A tryptophan, its broad indole ring carried on a helix, is the landmark of the site considered here. It belongs to a peptidase M15B domain-containing protein from Aliidiomarina, and the binder is a helical miniprotein of 84 residues. All structures and outcomes below are computed, so they describe how good an interface looks in prediction, with no experiment behind them.

Target sequence: MPTAEINRAHLYGLNEQHLAPCSAHPQDTSEQPLYLHPDAAAAFQAMQTQAQAEGIDLRIASGFRSFARQQVIWERKYQAPTRCHMSPQERLADITQWSALPGTSRHHWGTDLDLYDHQRVARSDLVLETWEYARGGPCHALFLWLEQHAPRYGFFRPYDKDRGGVKPEPWHWSFAPVATDYLQQFDVDQLKRVLQQNPLPGLAPTADYFDAYIEAYVRQFVYQIAAPQG

Starting binder: HWSSSAVRAALQSILRILERYRERGSDRDDLRDLLRRMANNDDASDVFRDIVEELLEEVEDDDGGDFDDVRRRLRRRIEDADDR

Backbone model:
């Protein structure tokens, strides 16, 4: 048998068999079904019901994202005309300011949600910028509501402040009971195997920086997060 | 090849985002930064990102067409799309 099998492949976005389609997301023009871990979906639906009762149209902007989808995004960014003059390593550094390295996104788990207020901004107009959630922004009231209420539904903000990793994301909430367990199982050696089997432009398995870059990236961006609140 | 309705919707969305951002006070560097973030948004549609990348190249290519210039060009493109 090939030596290339990936243990716990769902942690790296390689399958979604542990997830279920979720009906809490509006079906107006979406061509992609929303998939979530069933426990996260149930908790979100309870939270959404309470928010709606208080006049906040809480919706999900994004949930599960597969490795394959993140890889397509990566490849598009690598080939973007605005990067045409950059070296491979310059492109790698620039892309990772905006996108998770495929395989490392918490969205791969189906436990992590980007949330917005559909009464105040259409999904198509949402850019997921901190100003949208700050005072004066369309999602500020939602943000204050989530900070007060989301923890009792099991959600926390892994990117609550600048910890040297991913910059603050006021839209990003994570279902701690499942996500904490998945993070404990995350294995950088498995991630390297995933990226060896699914090479990214700028991060070829034969590049002399392959192992060191992935190890440093994981230390900095996967683990430097907030602790869940009890 | 994007459909005319998809292009129109993306143009309208981009214009609304720029209008909302302008209300918070912005300069040319802030516009460039906003366009860069919009172009790199993983969740945006491909047609949206393509249009934003065109705008970003235009802003970088001339003497930094300002926020009003970009908005004016978007309004014109929307009108042209409506006429087609």
């Amino acid at each position: 048998m090939p030596t290339a099998e990936i243990n716990r492949a769902h942690l790296y976005g390689l399958n979604e068999q542990h997830l279920a389609p979720c009906s809490a997301h509006p079906q107006d023009t979406s061509e992609q079904p929303l998939y979530l871990h069933p426990d996260a979906a149930a908790a979100f639906q309870a939270m959404q019901t309470q928010a709606q009762a208080e006049g906040i149209d809480l919706r999900i902007a994004s949930g599960f994202r597969s490795f394959a989808r993140q890889q397509v995004i990566w490849e598009r960014k690598y080939q973007a005309p605005t990067r045409c003059h950059m070296s491979p390593q310059e492109r790698l550094a620039d892309i990772t300011q905006w996108s998770a390295l495929p395989g490392t996104s918490r969205h791969h788990w189906g436990t992590d949600l980007d949330l917005y207020d559909h009464q105040r901004v259409a999904r198509s107009d949402l850019v997921l910028e901190t100003w949208e959630y700050a005072r004066g922004g369309p999602c500020h009231a939602l943000f204050l509501w989530l900070e007060q209420h989301a923890p009792r539904y099991g959600f926390f903000r892994p990117y609550d402040k600048d910890r040297g990793g991913v910059k603050p994301e006021p839209w990003h909430w994570s279902f701690a009971p499942v996500a904490t367990d998945y993070l404990q199982q995350f294995d950088v050696d498995q991630l390297k195997r995933v990226l060896q089997q699914n090479p990214l432009p700028g991060l070829a398995p034969t590049a002399d920086y392959f192992d060191a870059y992935i190890e440093a990236y994981v230390r900095q961006f996967v683990y430097q997060i907030a602790a869940p609140q009890g | 090849h994007w459909s005319s309705s998809a292009v129109r919707a993306a143009l309208q969305s981009i214009l609304r985002i720029l209008e909302r951002y302008r209300e918070r006070g912005s300069d040319r560097d802030d516009l460039r930064d906003l366009l860069r973030r919009m172009a790199n948004n993983d969740d945006a549609s491909d047609v949206f990102r393509d249009i934003v990348e065109e705008l970003l190249e235009e802003v970088e290519d001339d003497d930094g067409g300002d926020f009003d210039d970009v908005r004016r060009r978007l309004r014109r493109r929307i009108e042209d799309a409506d006429d087609r």

In the starting model, binder helix 1 lies against that tryptophan, Trp131, and against target Asp125 and Val127. Helix 2 meets target Trp98 and Glu129, the following loop faces target Arg65, Ile73 and Lys77, and helix 3 passes target Arg76. Each mutant is made from, and compared with, the best binder so far, called the reference.

## Mutant 1: Phe48Tyr

Phe48Tyr, in helix 3, ranks about level with the reference. The phenylalanine only grazes target Ser124, and the tyrosine only grazes target Val127. The added hydroxyl finds no evident partner, and Phe48 stays.

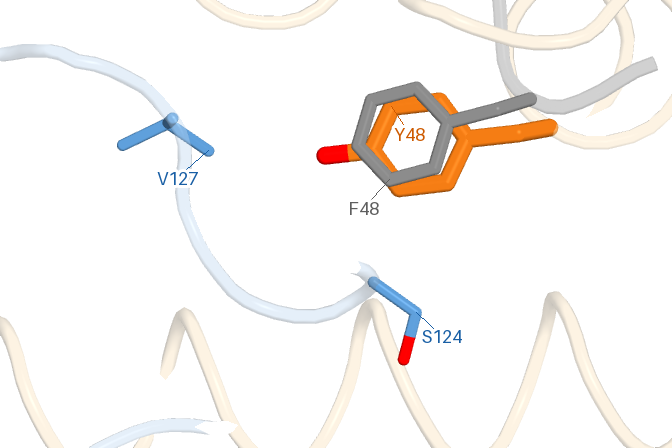
Phe48Tyr near target Ser124 and Val127, with the old side chain in gray, the new one in orange and target residues in blue. Dashes in these pictures mark polar contacts in a single prediction; the text goes by what most predictions agree on, which may be fewer bonds.

## Mutant 2: Arg16Glu

Arg16Glu, in helix 1, is computed to be unfavorable. The arginine forms a salt bridge with target Asp125, whereas glutamate sets one carboxylate beside another. Trading attraction for repulsion is the likely cause, and a new contact between binder Glu57 and target Pro81 does not make up for it.

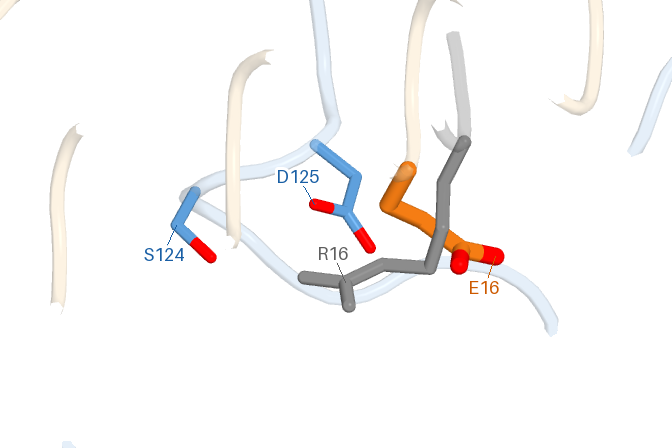
Arg16Glu beside target Ser124 and Asp125.

## Mutant 3: Asp42Met

Asp42Met, in the loop after helix 2, brings a large predicted loss. The aspartate makes salt bridges to target Arg65 and Lys77, hydrogen-bonds to Ser99 and rests against Ile73. Methionine has no charge to offer this basic patch, which may explain the result. The mutant cannot be placed reliably on the target, so its own contacts are unknown.

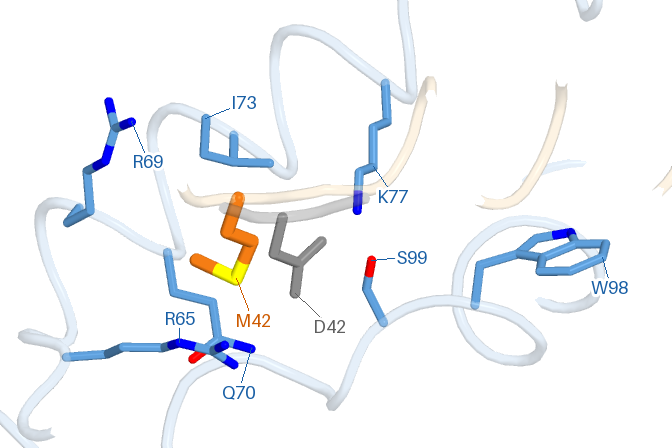
Asp42Met with target residues including Arg65, Ile73, Lys77 and Ser99.

## Mutant 4: Ile17Glu

With Ile17Glu in helix 1, the design comes out behind in the prediction. Isoleucine lies against target Asp125 and Val127, while glutamate keeps only the valine contact. A carboxylate is probably a poor match for a hydrophobic side chain with an acidic neighbor. Binder Asp43 and Asp46 pick up contacts, but binder Tyr21 and Arg36 lose theirs with target Trp131 and Trp98, respectively.

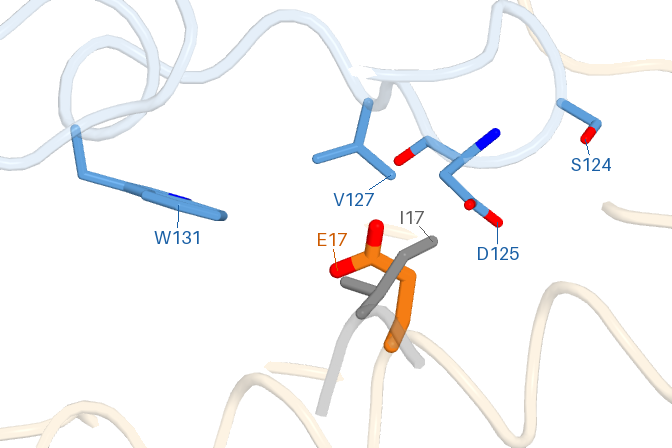
Ile17Glu among target Ser124, Asp125, Val127 and Trp131.

## Mutant 5: Arg20Trp

Arg20Trp, one turn further along helix 1, ranks lower. Arginine leans on target Trp131; tryptophan does the same and also reaches target Pro138. Elsewhere, binder Asp43 gains a backbone hydrogen bond to target Arg123, and binder Asp46 a salt bridge to target Arg69. These added contacts do not explain the loss, though a bulky, rigid ring may be harder to accommodate.

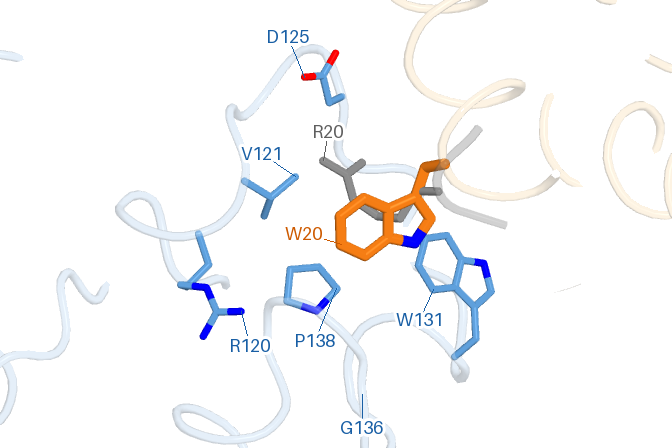
Arg20Trp with target residues including Val121, Trp131 and Pro138.

## Mutant 6: Arg20Met

Arg20Met leaves the prediction essentially unchanged. Methionine lies on target Trp131 as arginine does, and the backbone bond from binder Asp43 to target Arg123 appears again. This suggests that arginine serves here mainly through its flexible hydrocarbon stem, which methionine can imitate. The reference keeps Arg20.

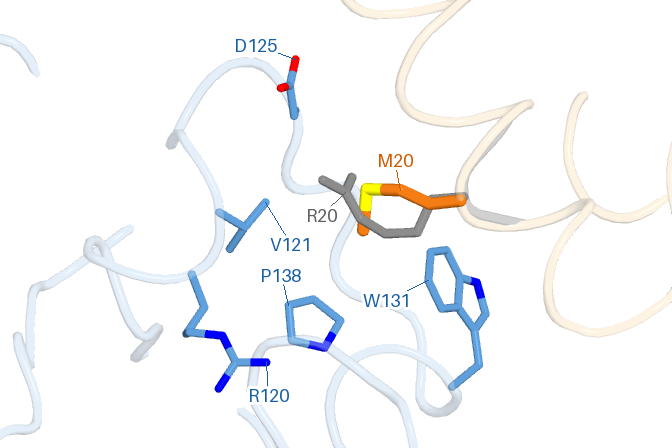
Arg20Met near target Val121, Asp125, Trp131 and Pro138.

## Mutant 7: Arg20Glu

Arg20Glu is predicted to impair binding. The contact with target Trp131 survives, and binder Arg24 and Asp43 gain hydrogen bonds, so no lost contact accounts for the result. Glutamate has a shorter nonpolar stem and brings negative charge into the neighborhood of target Asp125. Taken together, the variants suggest that position 20 prefers a long, flexible side chain that is not acidic.

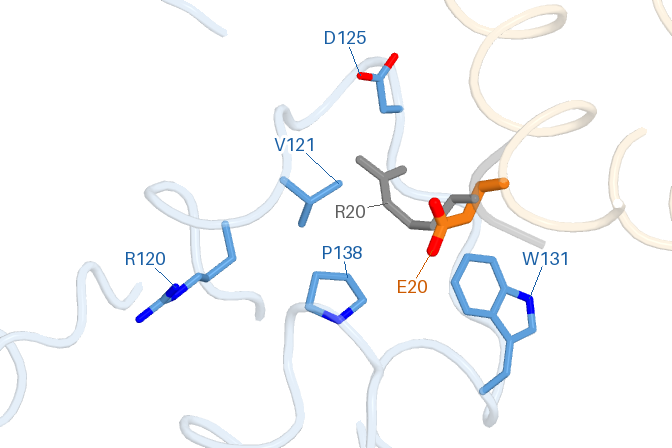
Arg20Glu with target Arg120, Val121, Asp125, Trp131 and Pro138.

## Mutant 8: Arg49Asn

Arg49Asn, in helix 3, comes out ahead in the prediction. The binder's arginine presses against target Arg76, holding like charges close together. The shorter, neutral asparagine hardly reaches that residue. Relief of repulsion probably outweighs the packing given up, so removing a contact can be useful. Asn49 is carried forward in the new reference.

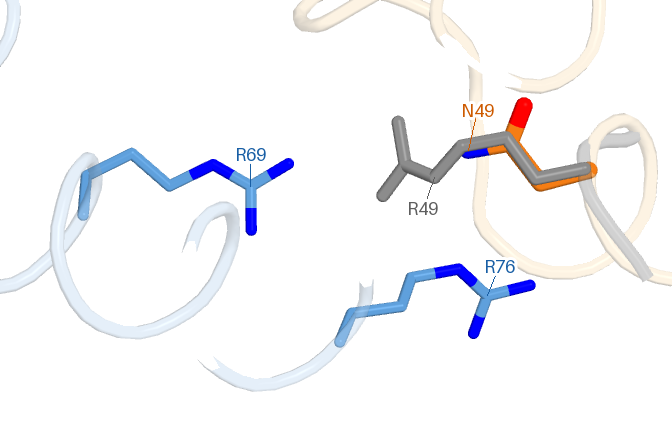
Arg49Asn near target Arg69 and Arg76.

## Mutant 9: Glu57Met

Glu57Met, further along helix 3, is computed to be neutral. Glutamate just brushes target Pro81, whereas methionine settles against both Pro81 and Thr82. A nonpolar chain suits a proline ring, but this added packing seems to count for little, and the mutation is not kept.

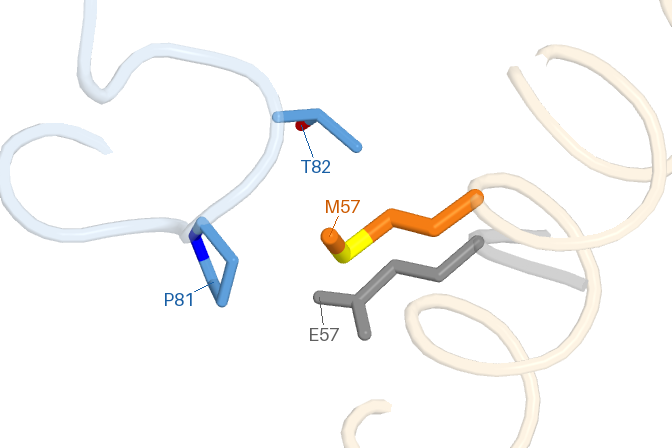
Glu57Met beside target Pro81 and Thr82.

## Mutant 10: Asp42Tyr

The loop mutation Asp42Tyr ranks far lower than the reference. Aspartate's salt bridge to target Lys77 and hydrogen bond to Ser99 both disappear. Tyrosine still touches target Ile73, spreads over Arg65, Arg69 and Gln70, and bonds to the backbone of Ser66, while binder Asn40 rearranges its hydrogen bonds. Since methionine also fares badly here, the likely lesson is that nonpolar bulk cannot replace a compact carboxylate among positive charges.

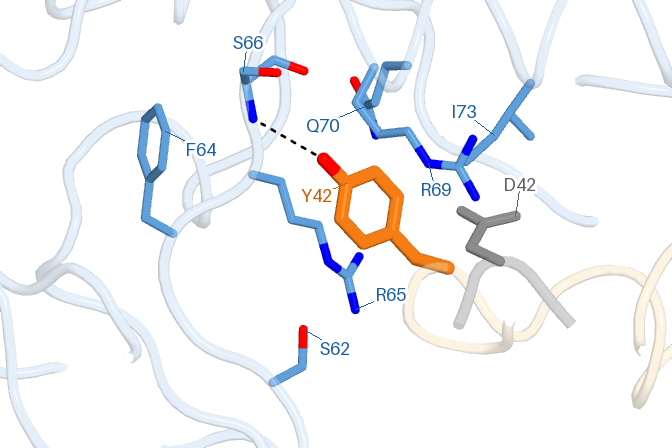
Asp42Tyr with target residues including Arg65, Ser66, Arg69, Gln70 and Ile73.

## Mutant 11: Asp46Gln

Asp46Gln, in helix 3, gives neither a predicted gain nor a loss. Aspartate is only marginally in contact with target Arg76, while the longer glutamine lies against it and forms a hydrogen bond. The closer fit may simply offset the loss of a negative charge near an arginine. Asp46 remains.

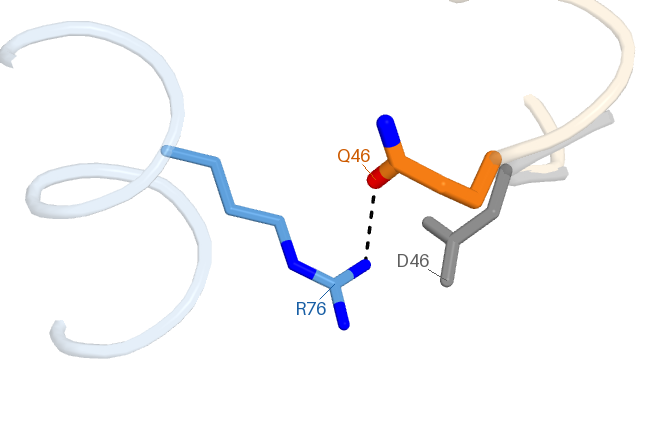
Asp46Gln next to target Arg76.

## Mutant 12: Arg24Val

Arg24Val, in helix 1, is predicted to improve binding. Arginine touches target Trp131 and hydrogen-bonds to the backbone of Trp131 and Arg135; valine keeps only the packing on Trp131. Binder Arg20 now reaches target Val121, while binder Leu56 leaves target Thr82. A compact hydrophobic group may cover the indole at less cost than a long, charged chain that must be ordered and partly stripped of water. Val24 joins Asn49 in the reference.

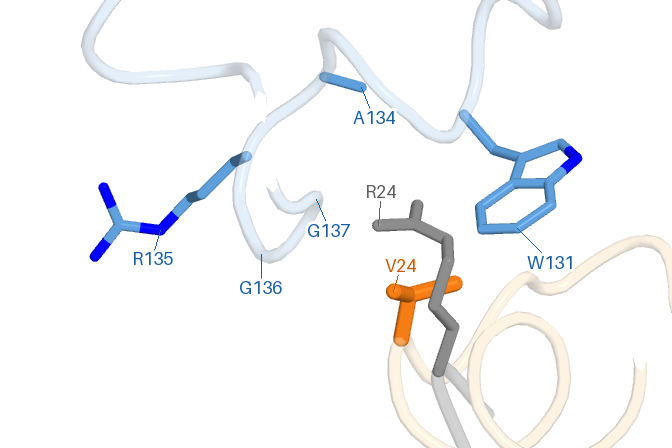
Arg24Val with target residues including Trp131, Arg135 and Gly136.

## Mutant 13: Ser26Leu

Ser26Leu, in the loop after helix 1, is computed to be strongly unfavorable. Neither residue has a lasting contact with the target, so the effect appears indirect. Binder Ile17 loses target Asp125, and binder Arg20 loses target Val121 and Pro138, although binder Asp43 and Glu53 gain contacts. The small, polar serine may support a turn that positions helix 1.

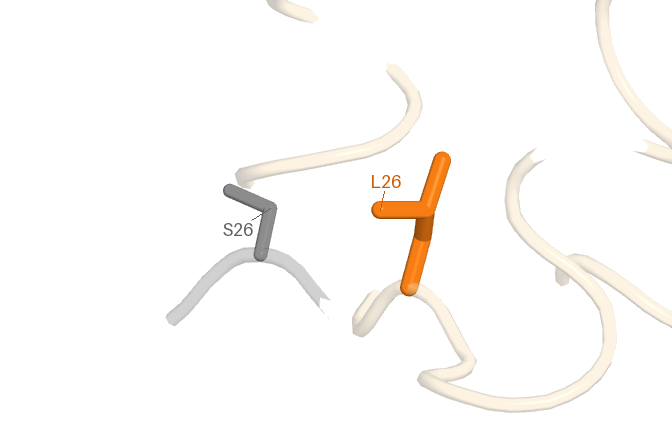
Ser26Leu, with the old binder laid onto the new pose and no target residue close enough to draw.

## Mutant 14: Ile17Lys

Ile17Lys comes out far behind in the prediction. Lysine retains isoleucine's contacts with target Asp125 and Val127 and adds a hydrogen bond to the backbone of Ser124. However, binder Ser13 switches its hydrogen bond from target Asp125 to the Ser124 backbone, and binder Arg20 loses target Val121 and Trp131. With both charges disfavored at position 17, a hydrophobic side chain seems to help seat helix 1.

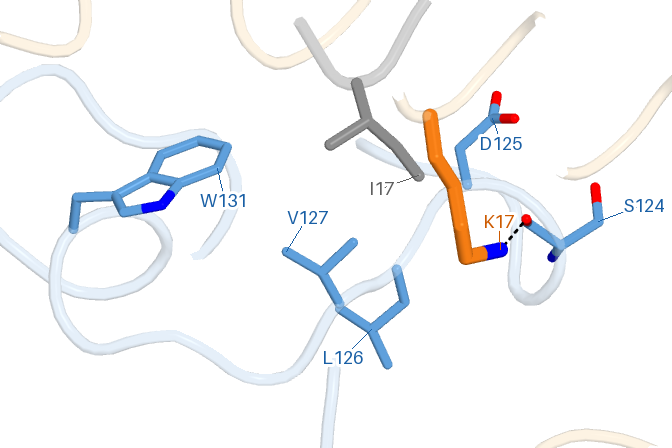
Ile17Lys among target Ser124, Asp125, Leu126, Val127 and Trp131.

## Mutant 15: Glu57Met

Glu57Met, now made in the reference containing Val24, ranks about the same. Here glutamate has no persistent target contact, and methionine reaches target Pro81. Binder Glu53 also meets that proline and hydrogen-bonds to target Thr82. Closer contact with this target loop again brings no evident benefit, and Glu57 stays.

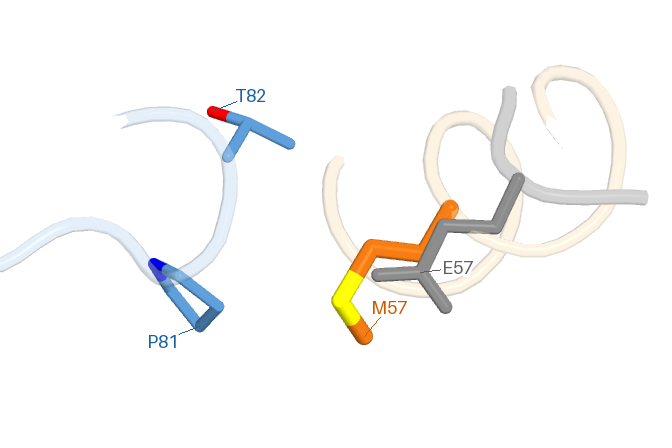
Glu57Met near target Pro81 and Thr82.

## Mutant 16: Leu18Val

Leu18Val, in helix 1, yields a predicted gain. Neither side chain consistently touches the target, and the contacts offer no explanation. The smaller, beta-branched valine might alter how the binder's helices fit together, but that is conjecture. Val18 is carried forward with Val24 and Asn49.

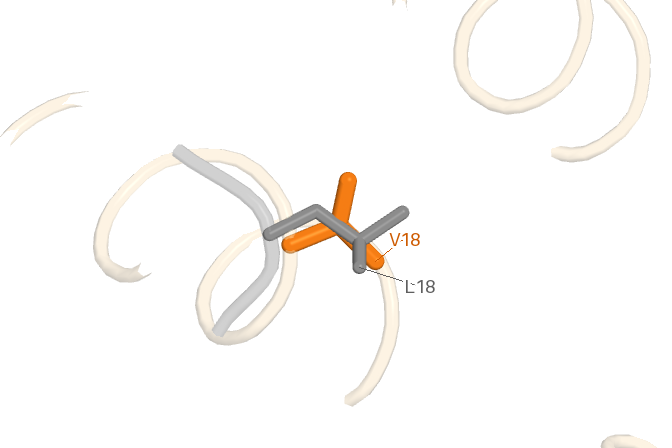
Leu18Val, with no target residue near enough to be shown.

## Mutant 17: Val24Ile

Val24Ile makes no appreciable difference to the prediction. Both side chains rest on target Trp131 and Gly136. Elsewhere, binder Met38 meets target Val127 and binder Asp46 pairs with target Arg69. Either branched hydrophobic residue apparently serves at position 24, and the reference retains valine.

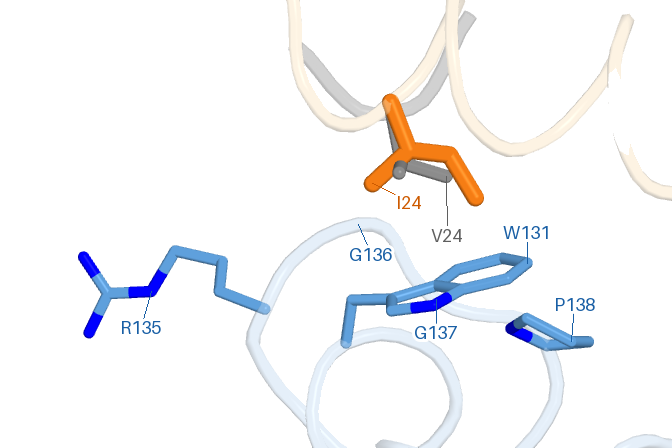
Val24Ile with target residues including Trp131, Gly136 and Pro138.

## Mutant 18: Glu57Met

In the reference containing Val18, Glu57Met comes out even in the prediction. Methionine turns glutamate's glancing contacts with target Pro81 and Thr82 into closer packing. The same neutral result in three backgrounds suggests that covering this patch adds little, and the mutation is not adopted.

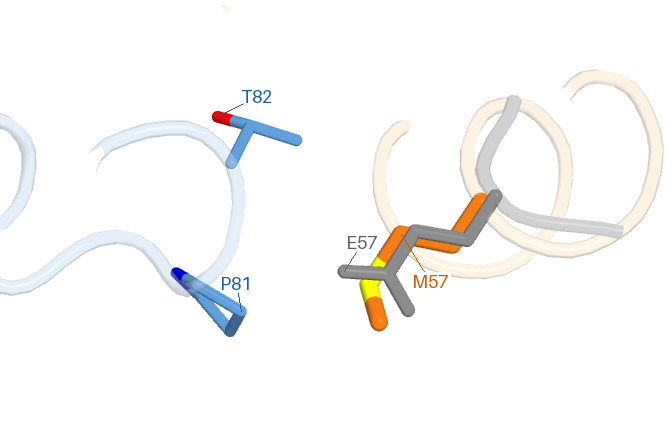
Glu57Met alongside target Pro81 and Thr82.

## The resulting design

The best design overall is Leu18Val + Arg24Val + Arg49Asn, which ranks far higher than the starting binder and has a confidently predicted interface.

Final binder: HWSSSAVRAALQSILRIVERYREVGSDRDDLRDLLRRMANNDDASDVFNDIVEELLEEVEDDDGGDFDDVRRRLRRRIEDADDR

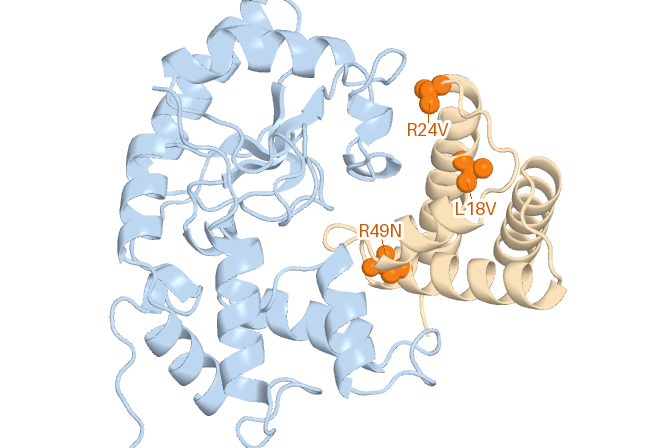
The whole final complex, with the target in pale blue, the binder in pale orange and the side chains that differ from the start as orange spheres.

## What this target wants

Along binder helix 1, the predictions favor a nonpolar strip with polar partners for target Asp125. Binder Ser13 hydrogen-bonds to that aspartate, Arg16 supplies the opposite charge, and Ile17 lies against it and target Val127. Binder positions 20, 21 and 24 gather around target Trp131, with flexible arginine or methionine favored at 20, tyrosine present at 21, and valine or isoleucine favored at 24.

At the target's basic patch, the predictions strongly favor aspartate at binder position 42, paired with target Lys77 and Ser99. Binder Asp43 forms a salt bridge with target Arg65, and binder Asp46 and Asp50 do so with target Arg76, beside which neutral Asn49 is preferred to arginine. In helix 2, binder Arg37 and Asn40 lie on target Trp98 and bond to target Glu129 and Arg83, respectively, though no mutant tests them. Away from the interface, the binder does better with valine than leucine at 18, and with serine than leucine at 26.

The predictions argue against an acid at binder position 16 or 20, either charge at 17, tryptophan at 20, a large uncharged residue at 42, and a positive charge facing target Arg76. Overall, they favor matched charges and well-sized hydrophobic groups over simply touching more of the target.